# Shaping a nanobody against a NifU domain

The target is a NIF system FeS cluster assembly NifU N-terminal domain-containing protein from unclassified Desulfobacteraceae.

Target sequence: MCLADGYGRVTGSCGDTVEIFLRFEKGKVKQASFQTDGCGSSTVCGSFAAELALGRTPDELTDITGETILEILGGLPEEDRHCAFLAADALQESLHNFMTRGKGKHQNSQL

Starting nanobody sequence: EVQLVESGGGVVQPGGSLRLSCVASRIDFSRTIMAWYRQTPGNQRDWLATISFSGVTVYADSVKGRFTVSRDNAKNTVYLQMNSLRPEDTALYYCRDVTNLYWGQGTLVTVSS

Co-folded model of the target and the binder:
Amino acid sequence: MCLADGYGRVTGSCGDTVEIFLRFEKGKVKQASFQTDGCGSSTVCGSFAAELALGRTPDELTDITGETILEILGGLPEEDRHCAFLAADALQESLHNFMTRGKGKHQNSQL
Amino acid sequence: EVQLVESGGGVVQPGGSLRLSCVASRIDFSRTIMAWYRQTPGNQRDWLATISFSGVTVYADSVKGRFTVSRDNAKNTVYLQMNSLRPEDTALYYCRDVTNLYWGQGTLVTVSS
């Protein structure tokens, strides 16, 4: 069995890819990890996105945006600010994946 | 119920050094992102540095190369080593629990010319 409950993978226009892996327990993120093939800024942003996710519910995770990560980091150079949005997007995709996998597929209007 | 207590502030000459400490209680410090801010009278709090619970650090350009943030999870403590201090570094320094959105009460640093 795959150990991740949610998985997100986003590649930005810069070519950097961030992946976020979430495990949930009792409705909260129990474990969060990331991988990236990008530079130091992508590593920093991915690390903080994963750490911000720990202990949060799905509703709380929706509030973690690129702006959230930028605010926490405060000092990213202009050319690297997109890494915060990339990491946040990967986190939101991981959450979306969890919500659709964990609930089973909600069949469209045909049902 | 969460308490963040800064210490180590004081008066120092330009070019001097100080080390600030912030001891956290009633939180799971090992899973907490910590940051340092400072504030001068009449201004907003300025971000200085952030440290993740895994030890990843980021600094504001104004202090990069002069300030170093570190943490000791066994002591529930985050540190700010401040070197090459300047008069414009005079401020009230706060630690912040970024994960749970708490602030300390601050410790005053005065760099007198």
């Amino acid at each position: 069995m795959c150990l991740a409950d949610g998985y997100g993978r986003v590649t930005g226009s810069c070519g950097d890819t961030v992946e976020i892996f979430l495990r949930f327990e009792k409705g909260k993120v129990k474990q969060a990890s990331f991988q990236t093939d990008g530079c130091g800024s992508s590593t920093v942003c991915g690390s903080f996105a994963a750490e911000l996710a720990l202990g949060r519910t799905p509703d709380e995770l929706t509030d973690i945006t690129g702006e959230t990560i930028l605010e926490i980091l405060g000092g990213l150079p202009e050319e690297d600010r997109h890494c915060a949005f990339l990491a946040a997007d990967a986190l939101q995709e991981s959450l979306h994946n969890f919500m659709t996998r964990g609930k089973g597929k909600h069949q469209n209007s045909q049902l | 119920e969460v308490q963040l207590v800064e210490s180590g502030g004081g008066v120092v000459q330009p070019g001097g050094s100080l080390r600030l400490s912030c001891v956290a209680s009633r939180i799971d410090f090992s899973r907490t992102i910590m940051a340092w801010y400072r504030q001068t009278p009449g201004n907003q709090r300025d971000w200085l540095a952030t440290i993740s619970f895994s030890g990843v650090t980021v600094y504001a350009d104004s202090v990069k190369g002069r300030f170093t943030v570190s943490r000791d999870n066994a002591k529930n403590t985050v540190y700010l080593q401040m070197n090459s201090l300047r008069p414009e570094d005079t401020a009230l320094y706060y630690c912040r629990d970024v994960t749970n959105l708490y602030w300390g009460q601050g410790t005053l640093v005065t760099v007198s010319s």

The target site is mostly helical, with nonpolar Val44, Phe48, Leu52, Ile72 and Leu73, acidic Glu51 and Glu71, and loop residues Leu54 and Arg56 nearby. Numbering is sequential along each chain, with no antibody scheme. All structures and binding effects here are computed, and none is measured. Each mutant is made from, and compared with, the best design so far, called the template. Mutations are always in the binder.

## The CDR2 contacts

Q: Phe53 lies against target Glu51 and Leu54, and both Phe53 and Ser54 hydrogen-bond to Glu51. Do Phe53Arg and Ser54His make a weaker binder?

A: Yes, a weaker one is predicted, with no reliable placement on the target. Arginine might seem suited to a glutamate, but histidine may be too bulky to copy serine's bond.

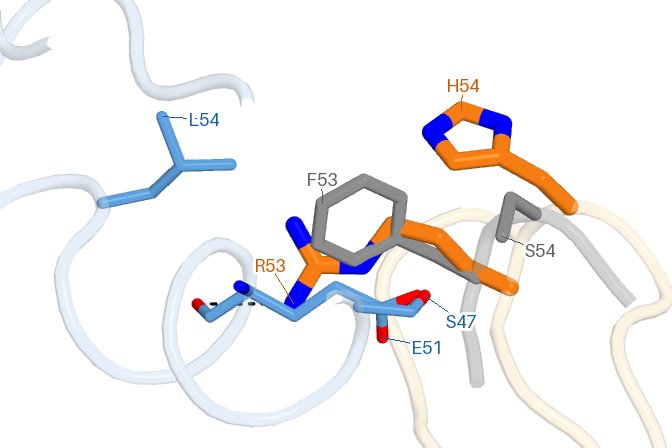
Phe53Arg and Ser54His near target Glu51 and Leu54, with old side chains gray, new ones orange and target residues blue. These views use one predicted model apiece and draw its polar contacts as dashes; the description keeps to bonds found in a majority of the models.

Q: Thr50 touches target Phe48 and hydrogen-bonds to the backbone of Ile72, which binder Val98 also touches. Do Thr50Glu and Val98Ala compromise binding?

A: Yes, predicted binding is compromised, and the pose becomes uncertain. Glutamate may bury a charge, while alanine offers less nonpolar surface.

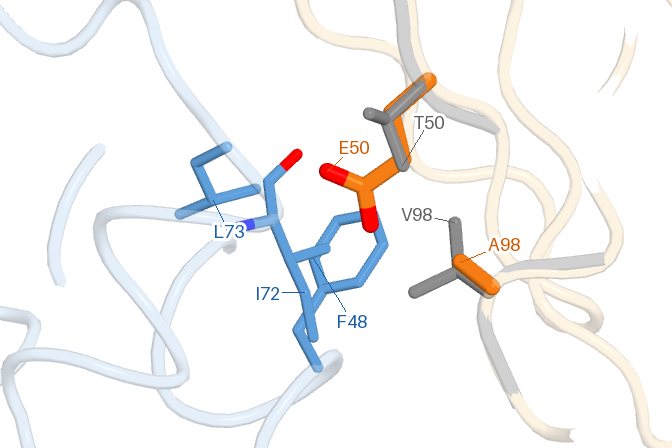
Thr50Glu and Val98Ala overlaid on the template's pose, near target Phe48 and Ile72.

Q: Beside Thr50, binder Ile51 only grazes target Phe48. Is binding diminished with Thr50Ile and Ile51Trp?

A: Yes, in the prediction, which yields no trustworthy complex. Isoleucine lacks threonine's hydrogen-bonding hydroxyl, and tryptophan could distort the loop.

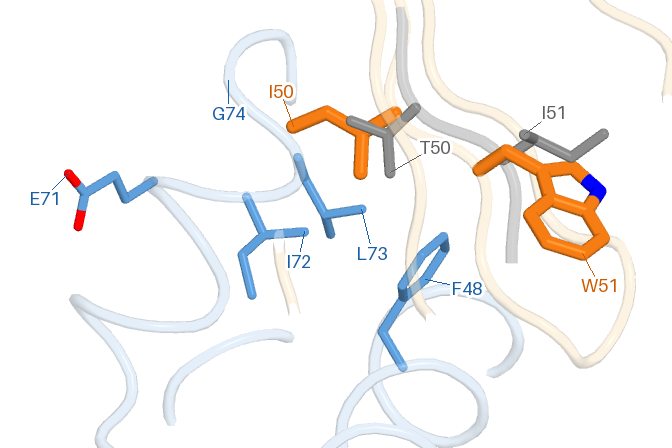
Thr50Ile and Ile51Trp overlaid on the template's pose, near target Phe48 and Ile72.

Q: Return to the pair that bonds to target Glu51. Do Phe53His and Ser54Arg make a weaker binder?

A: Yes, weaker as modelled, with no settled pose. Both arrangements of arginine and histidine remove the small serine, a plausible but unproven common cause.

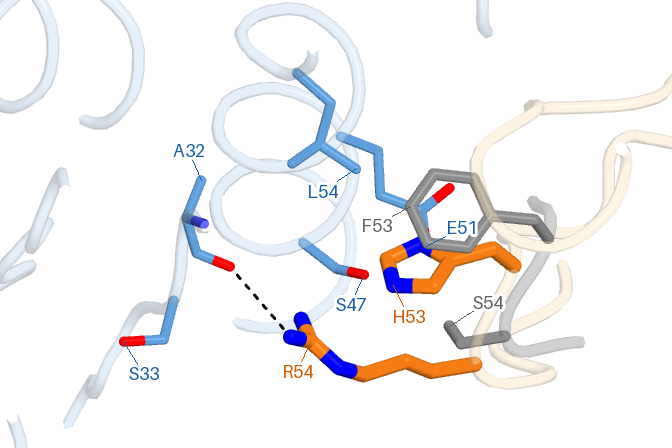
Phe53His and Ser54Arg near target Glu51 and Leu54.

## CDR3 alongside CDR2

Q: Thr99 makes a backbone hydrogen bond to target Arg56. Does Thr99Val compromise binding?

A: No, predicted binding is about the same, and the template stays. The similarly shaped valine only brushes Arg56, so that bond seems to matter little.

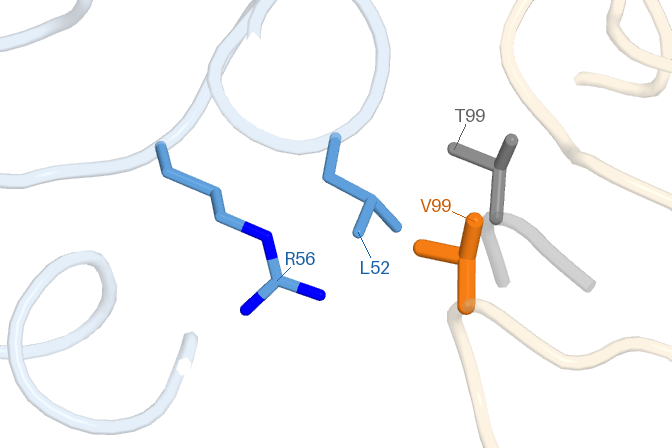
Thr99Val near target Leu52 and Arg56.

Q: Val56 rests against target Val44 and Phe48, and Val98 against Ile72. Is binding diminished with Val56Ile and Val98Phe?

A: No, it is predicted to be enhanced, and both mutations enter the template. Ile56 keeps the Phe48 contact but not Val44, while Phe98 reaches target Glu71 and Ile72. Binder Arg96 also gains a salt bridge to Glu71. That bridge or the larger nonpolar side chains could explain the gain.

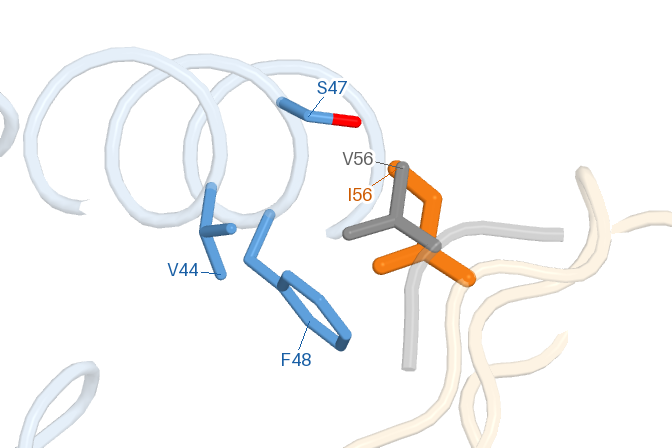
Val56Ile near target Val44 and Phe48.

Q: Phe98 now meets target Glu71 and Ile72, while Thr99 scarcely reaches Arg56. Do Phe98Tyr and Thr99Arg make a weaker binder?

A: Yes, it is computed to be weaker, with no dependable pose. The new arginine may repel target Arg56, or tyrosine's hydroxyl may not fit.

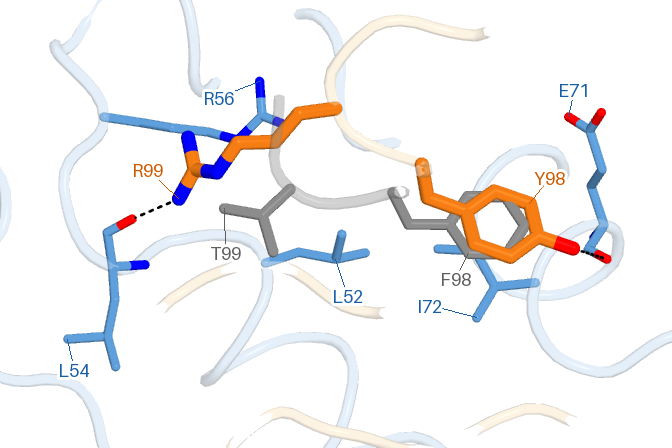
Phe98Tyr and Thr99Arg near target Arg56, Glu71 and Ile72.

Q: Phe53 still touches target Glu51 and Leu54, and Thr99 skims Arg56. Do Phe53Ile and Thr99Asn compromise binding?

A: They don't; they strengthen it in the prediction, and both are kept. Ile53 retains its contact and backbone bond with Glu51 but leaves Leu54. Asn99 hydrogen-bonds to the backbones of Glu51 and Leu54. Binder Arg31 now touches Leu54 and bonds to the target's Lys30 backbone. These gains apparently outweigh two other losses, binder Ser52's bond to Glu51 and Phe98's contact with Glu71.

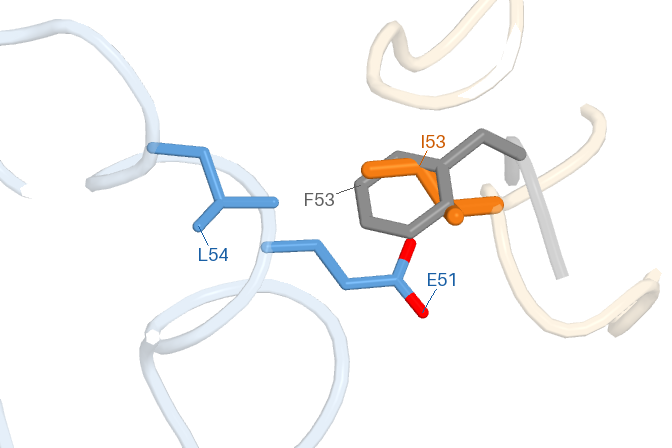
Phe53Ile near target Glu51 and Leu54.

## The end of CDR2 and the rim

Q: Ile56 leans on target Phe48. Is binding diminished with Ile56Asn?

A: Yes, predicted binding is greatly diminished. Asn56 makes no lasting target contact, and binder Arg31 loses its bond to Lys30. The two side chains are similar in size, so the aromatic ring probably needs a nonpolar partner here.

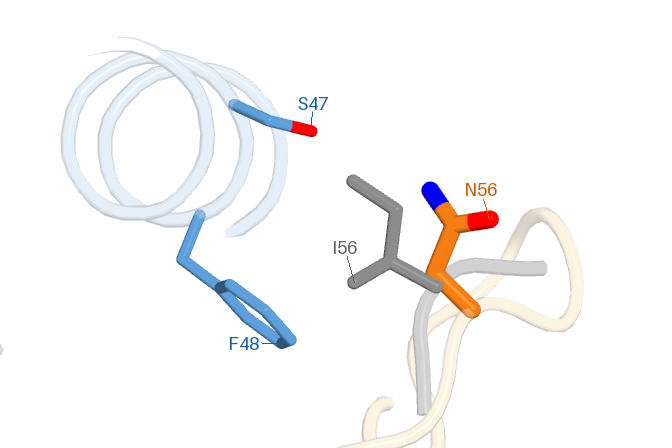
Ile56Asn near target Ser47 and Phe48.

Q: Neighboring Thr57 has no consistent contact with the target. Does Thr57Ile make a weaker binder?

A: Not weaker; it is predicted to be stronger, and becomes the template. Ile57 makes no consistent contact either, so contacts do not explain the gain.

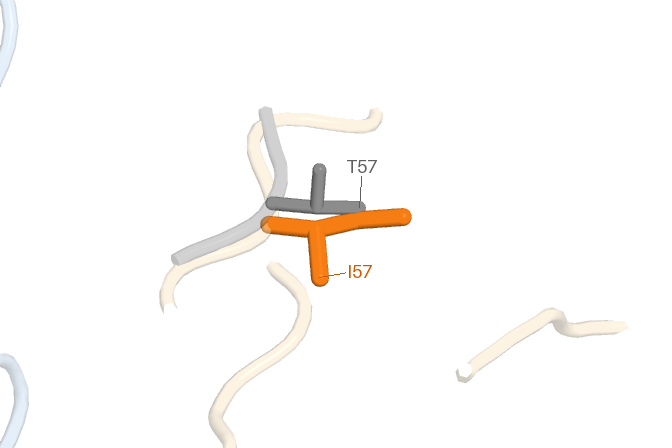
Thr57Ile, with no target residue close enough to draw.

Q: Gly55 has no regular target partner, and Leu101 just grazes target Arg56. Do Gly55Glu and Leu101Asn compromise binding?

A: No, modelled binding improves, and both carry forward. Glu55 still has no partner and Asn101 still only grazes Arg56, leaving the cause unclear.

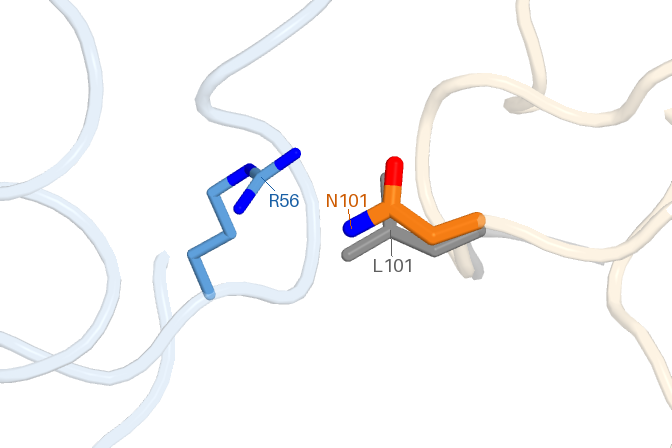
Leu101Asn near target Arg56.

## The Phe48 and Glu51 face

Q: Ile33 in CDR1 nestles among target Phe48, Glu51 and Leu52. Is binding diminished with Ile33His?

A: Yes, sharply in the prediction, and no convincing pose emerges. A flat, polar ring is probably a poor substitute for a branched hydrocarbon beside Phe48 and Leu52.

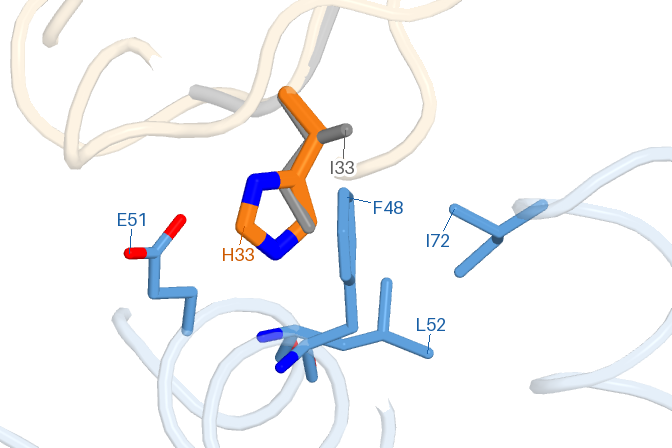
Ile33His overlaid on the template's pose, near target Phe48, Glu51 and Leu52.

Q: Ile56 touches target Phe48, and Arg96 pairs with Glu71. Do Ile56Arg and Arg96Gln make a weaker binder?

A: Yes, a far weaker one is expected, and its placement is unreliable. One mutation puts a charge at a nonpolar contact, and the other removes the charge needed for the salt bridge. Either could be responsible.

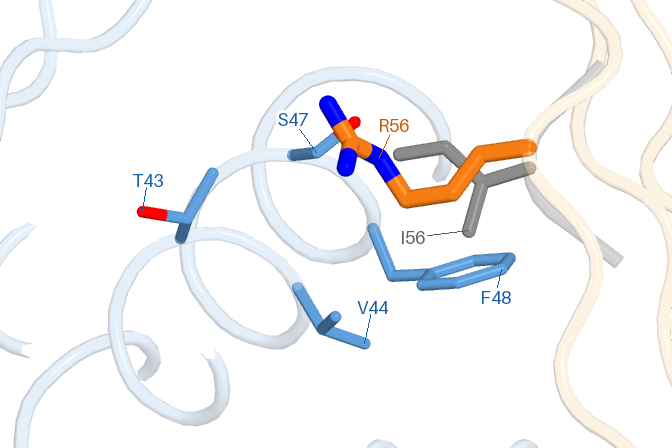
Ile56Arg near target Val44 and Phe48.

Q: Thr50 and Ser52 both touch target Phe48, and Thr50 also touches and bonds to Ile72. Do Thr50Asn and Ser52Asp compromise binding?

A: Yes, predicted binding suffers severely, with no credible complex. Asparagine lacks threonine's methyl group, and aspartate may be repelled by target Glu51.

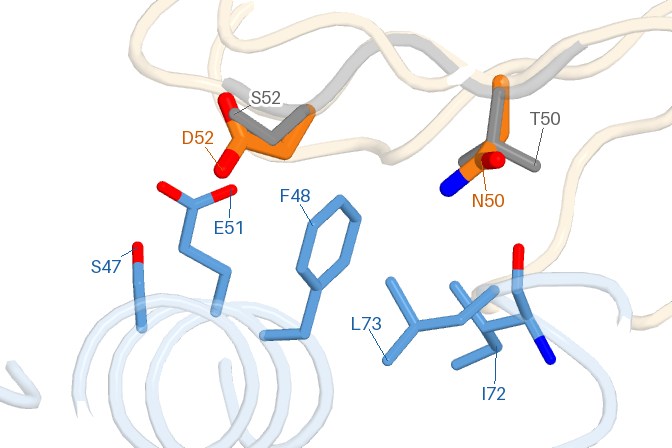
Thr50Asn and Ser52Asp overlaid on the template's pose, near target Phe48, Glu51 and Ile72.

Q: Ser52 sits against target Phe48, while Ser54 bonds to Glu51 through both backbone and side chain. Is binding diminished with Ser52Thr and Ser54Asp?

A: Yes, computed binding falls steeply, and the pose is unresolved. Aspartate replaces a hydrogen-bond donor with a negative charge facing Glu51, a likely penalty, though threonine could also crowd Phe48.

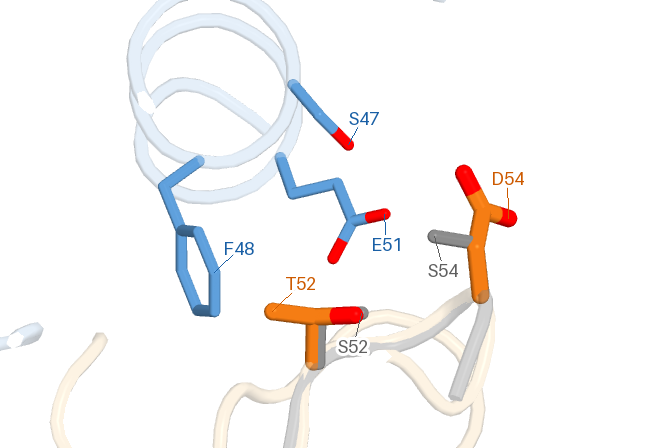
Ser52Thr and Ser54Asp overlaid on the template's pose, near target Phe48 and Glu51.

## CDR3 beside Glu71 and Ile72

Q: Phe98 touches target Ile72 and now makes a backbone hydrogen bond to Arg56. Does Phe98Val, which restores the starting residue, make a weaker binder?

A: Not weaker; stronger, by prediction, so valine is kept. It holds the Ile72 contact without the Arg56 bond. Binder Trp47 gains a hydrogen bond to the Ile72 backbone, Thr50 reaches Leu73, and Ile56 reaches Val44. The smaller residue may let the surfaces settle closer. Phenylalanine's earlier arrival in a favorable pair therefore did not establish its own value.

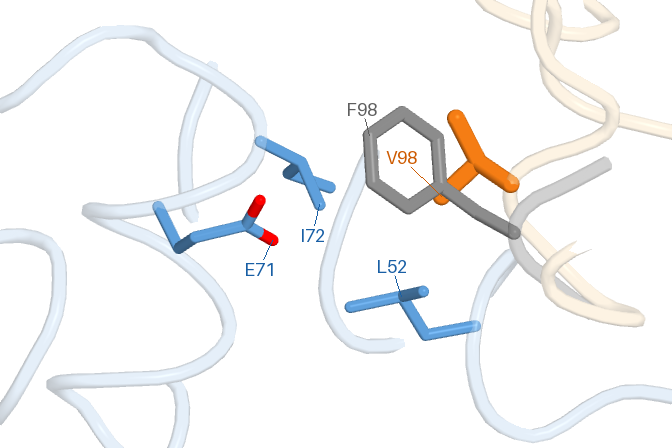
Phe98Val near target Leu52, Glu71 and Ile72.

Q: Ile33 contacts target Phe48, Glu51 and Leu52, and Arg96 bridges to Glu71. Do Ile33Gly and Arg96Gly compromise binding?

A: Yes, heavily as modelled, with no well-defined pose. Glycine has no side chain, so the nonpolar contact and the charge pair presumably disappear together.

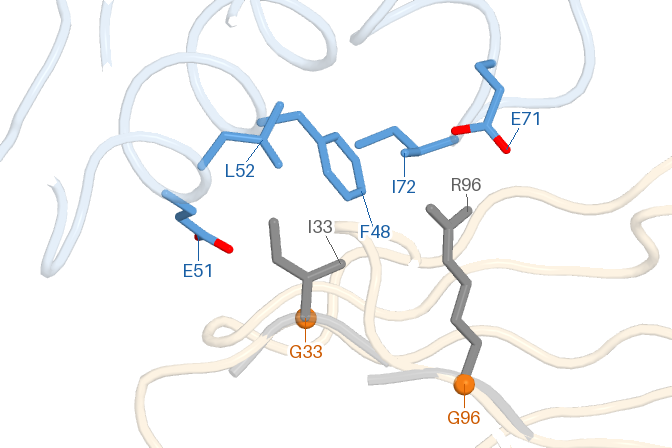
Ile33Gly and Arg96Gly overlaid on the template's pose, near target Phe48, Leu52 and Glu71.

Q: Take Arg96 alone, with its salt bridge to target Glu71. Is binding diminished with Arg96Asn?

A: Yes, predicted binding is diminished, and the template stays. Asn96 makes no persistent target contact, and binder Thr50 loses Leu73. Short, neutral asparagine apparently cannot replace arginine's reach and charge.

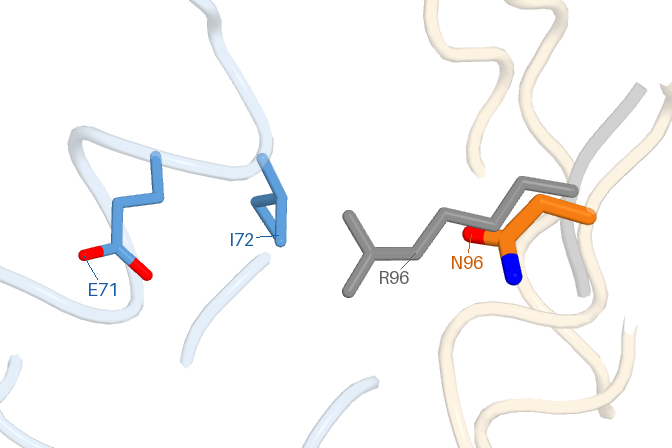
Arg96Asn near target Glu71 and Ile72.

## The whole interface

The best design is the template left by Phe98Val. It carries Phe53Ile, Gly55Glu, Val56Ile, Thr57Ile, Thr99Asn and Leu101Asn. It is predicted to bind far better than the starting nanobody, and its interface is modelled with confidence.

Final sequence: EVQLVESGGGVVQPGGSLRLSCVASRIDFSRTIMAWYRQTPGNQRDWLATISISEIIVYADSVKGRFTVSRDNAKNTVYLQMNSLRPEDTALYYCRDVNNNYWGQGTLVTVSS

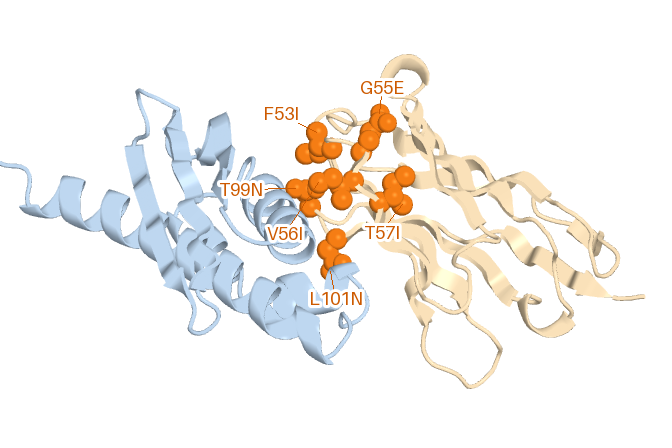
The final complex, with the target pale blue, the binder pale orange and side chains that differ from the start as orange spheres.

The predictions favor branched, nonpolar side chains against the target's hydrophobic surface: Ile33 at Phe48 and Leu52, Ile56 at Val44 and Phe48, and Val98 at Ile72. Single mutations support each choice. Binder Trp47 and Val58, never varied, extend this cover to target Leu73.

They also favor Arg96 opposite target Glu71, and keeping the small hydroxyl residues Thr50, Ser52 and Ser54, although those three were only changed in pairs of mutations. Thr50 bonds to the target's Ile72 backbone and Ser52 touches Phe48, while Ile53, Ser54 and Asn99 all hydrogen-bond to Glu51. Binder Ile57 and the Glu55 and Asn101 pair are favored for reasons the contacts do not reveal.

The predictions argue against polar replacements at binder positions 33 and 56, and against losing the long, positive side chain at 96. Less certainly, they argue against acidic residues at 50, 52 or 54, and against bulky ones at 54 and 98.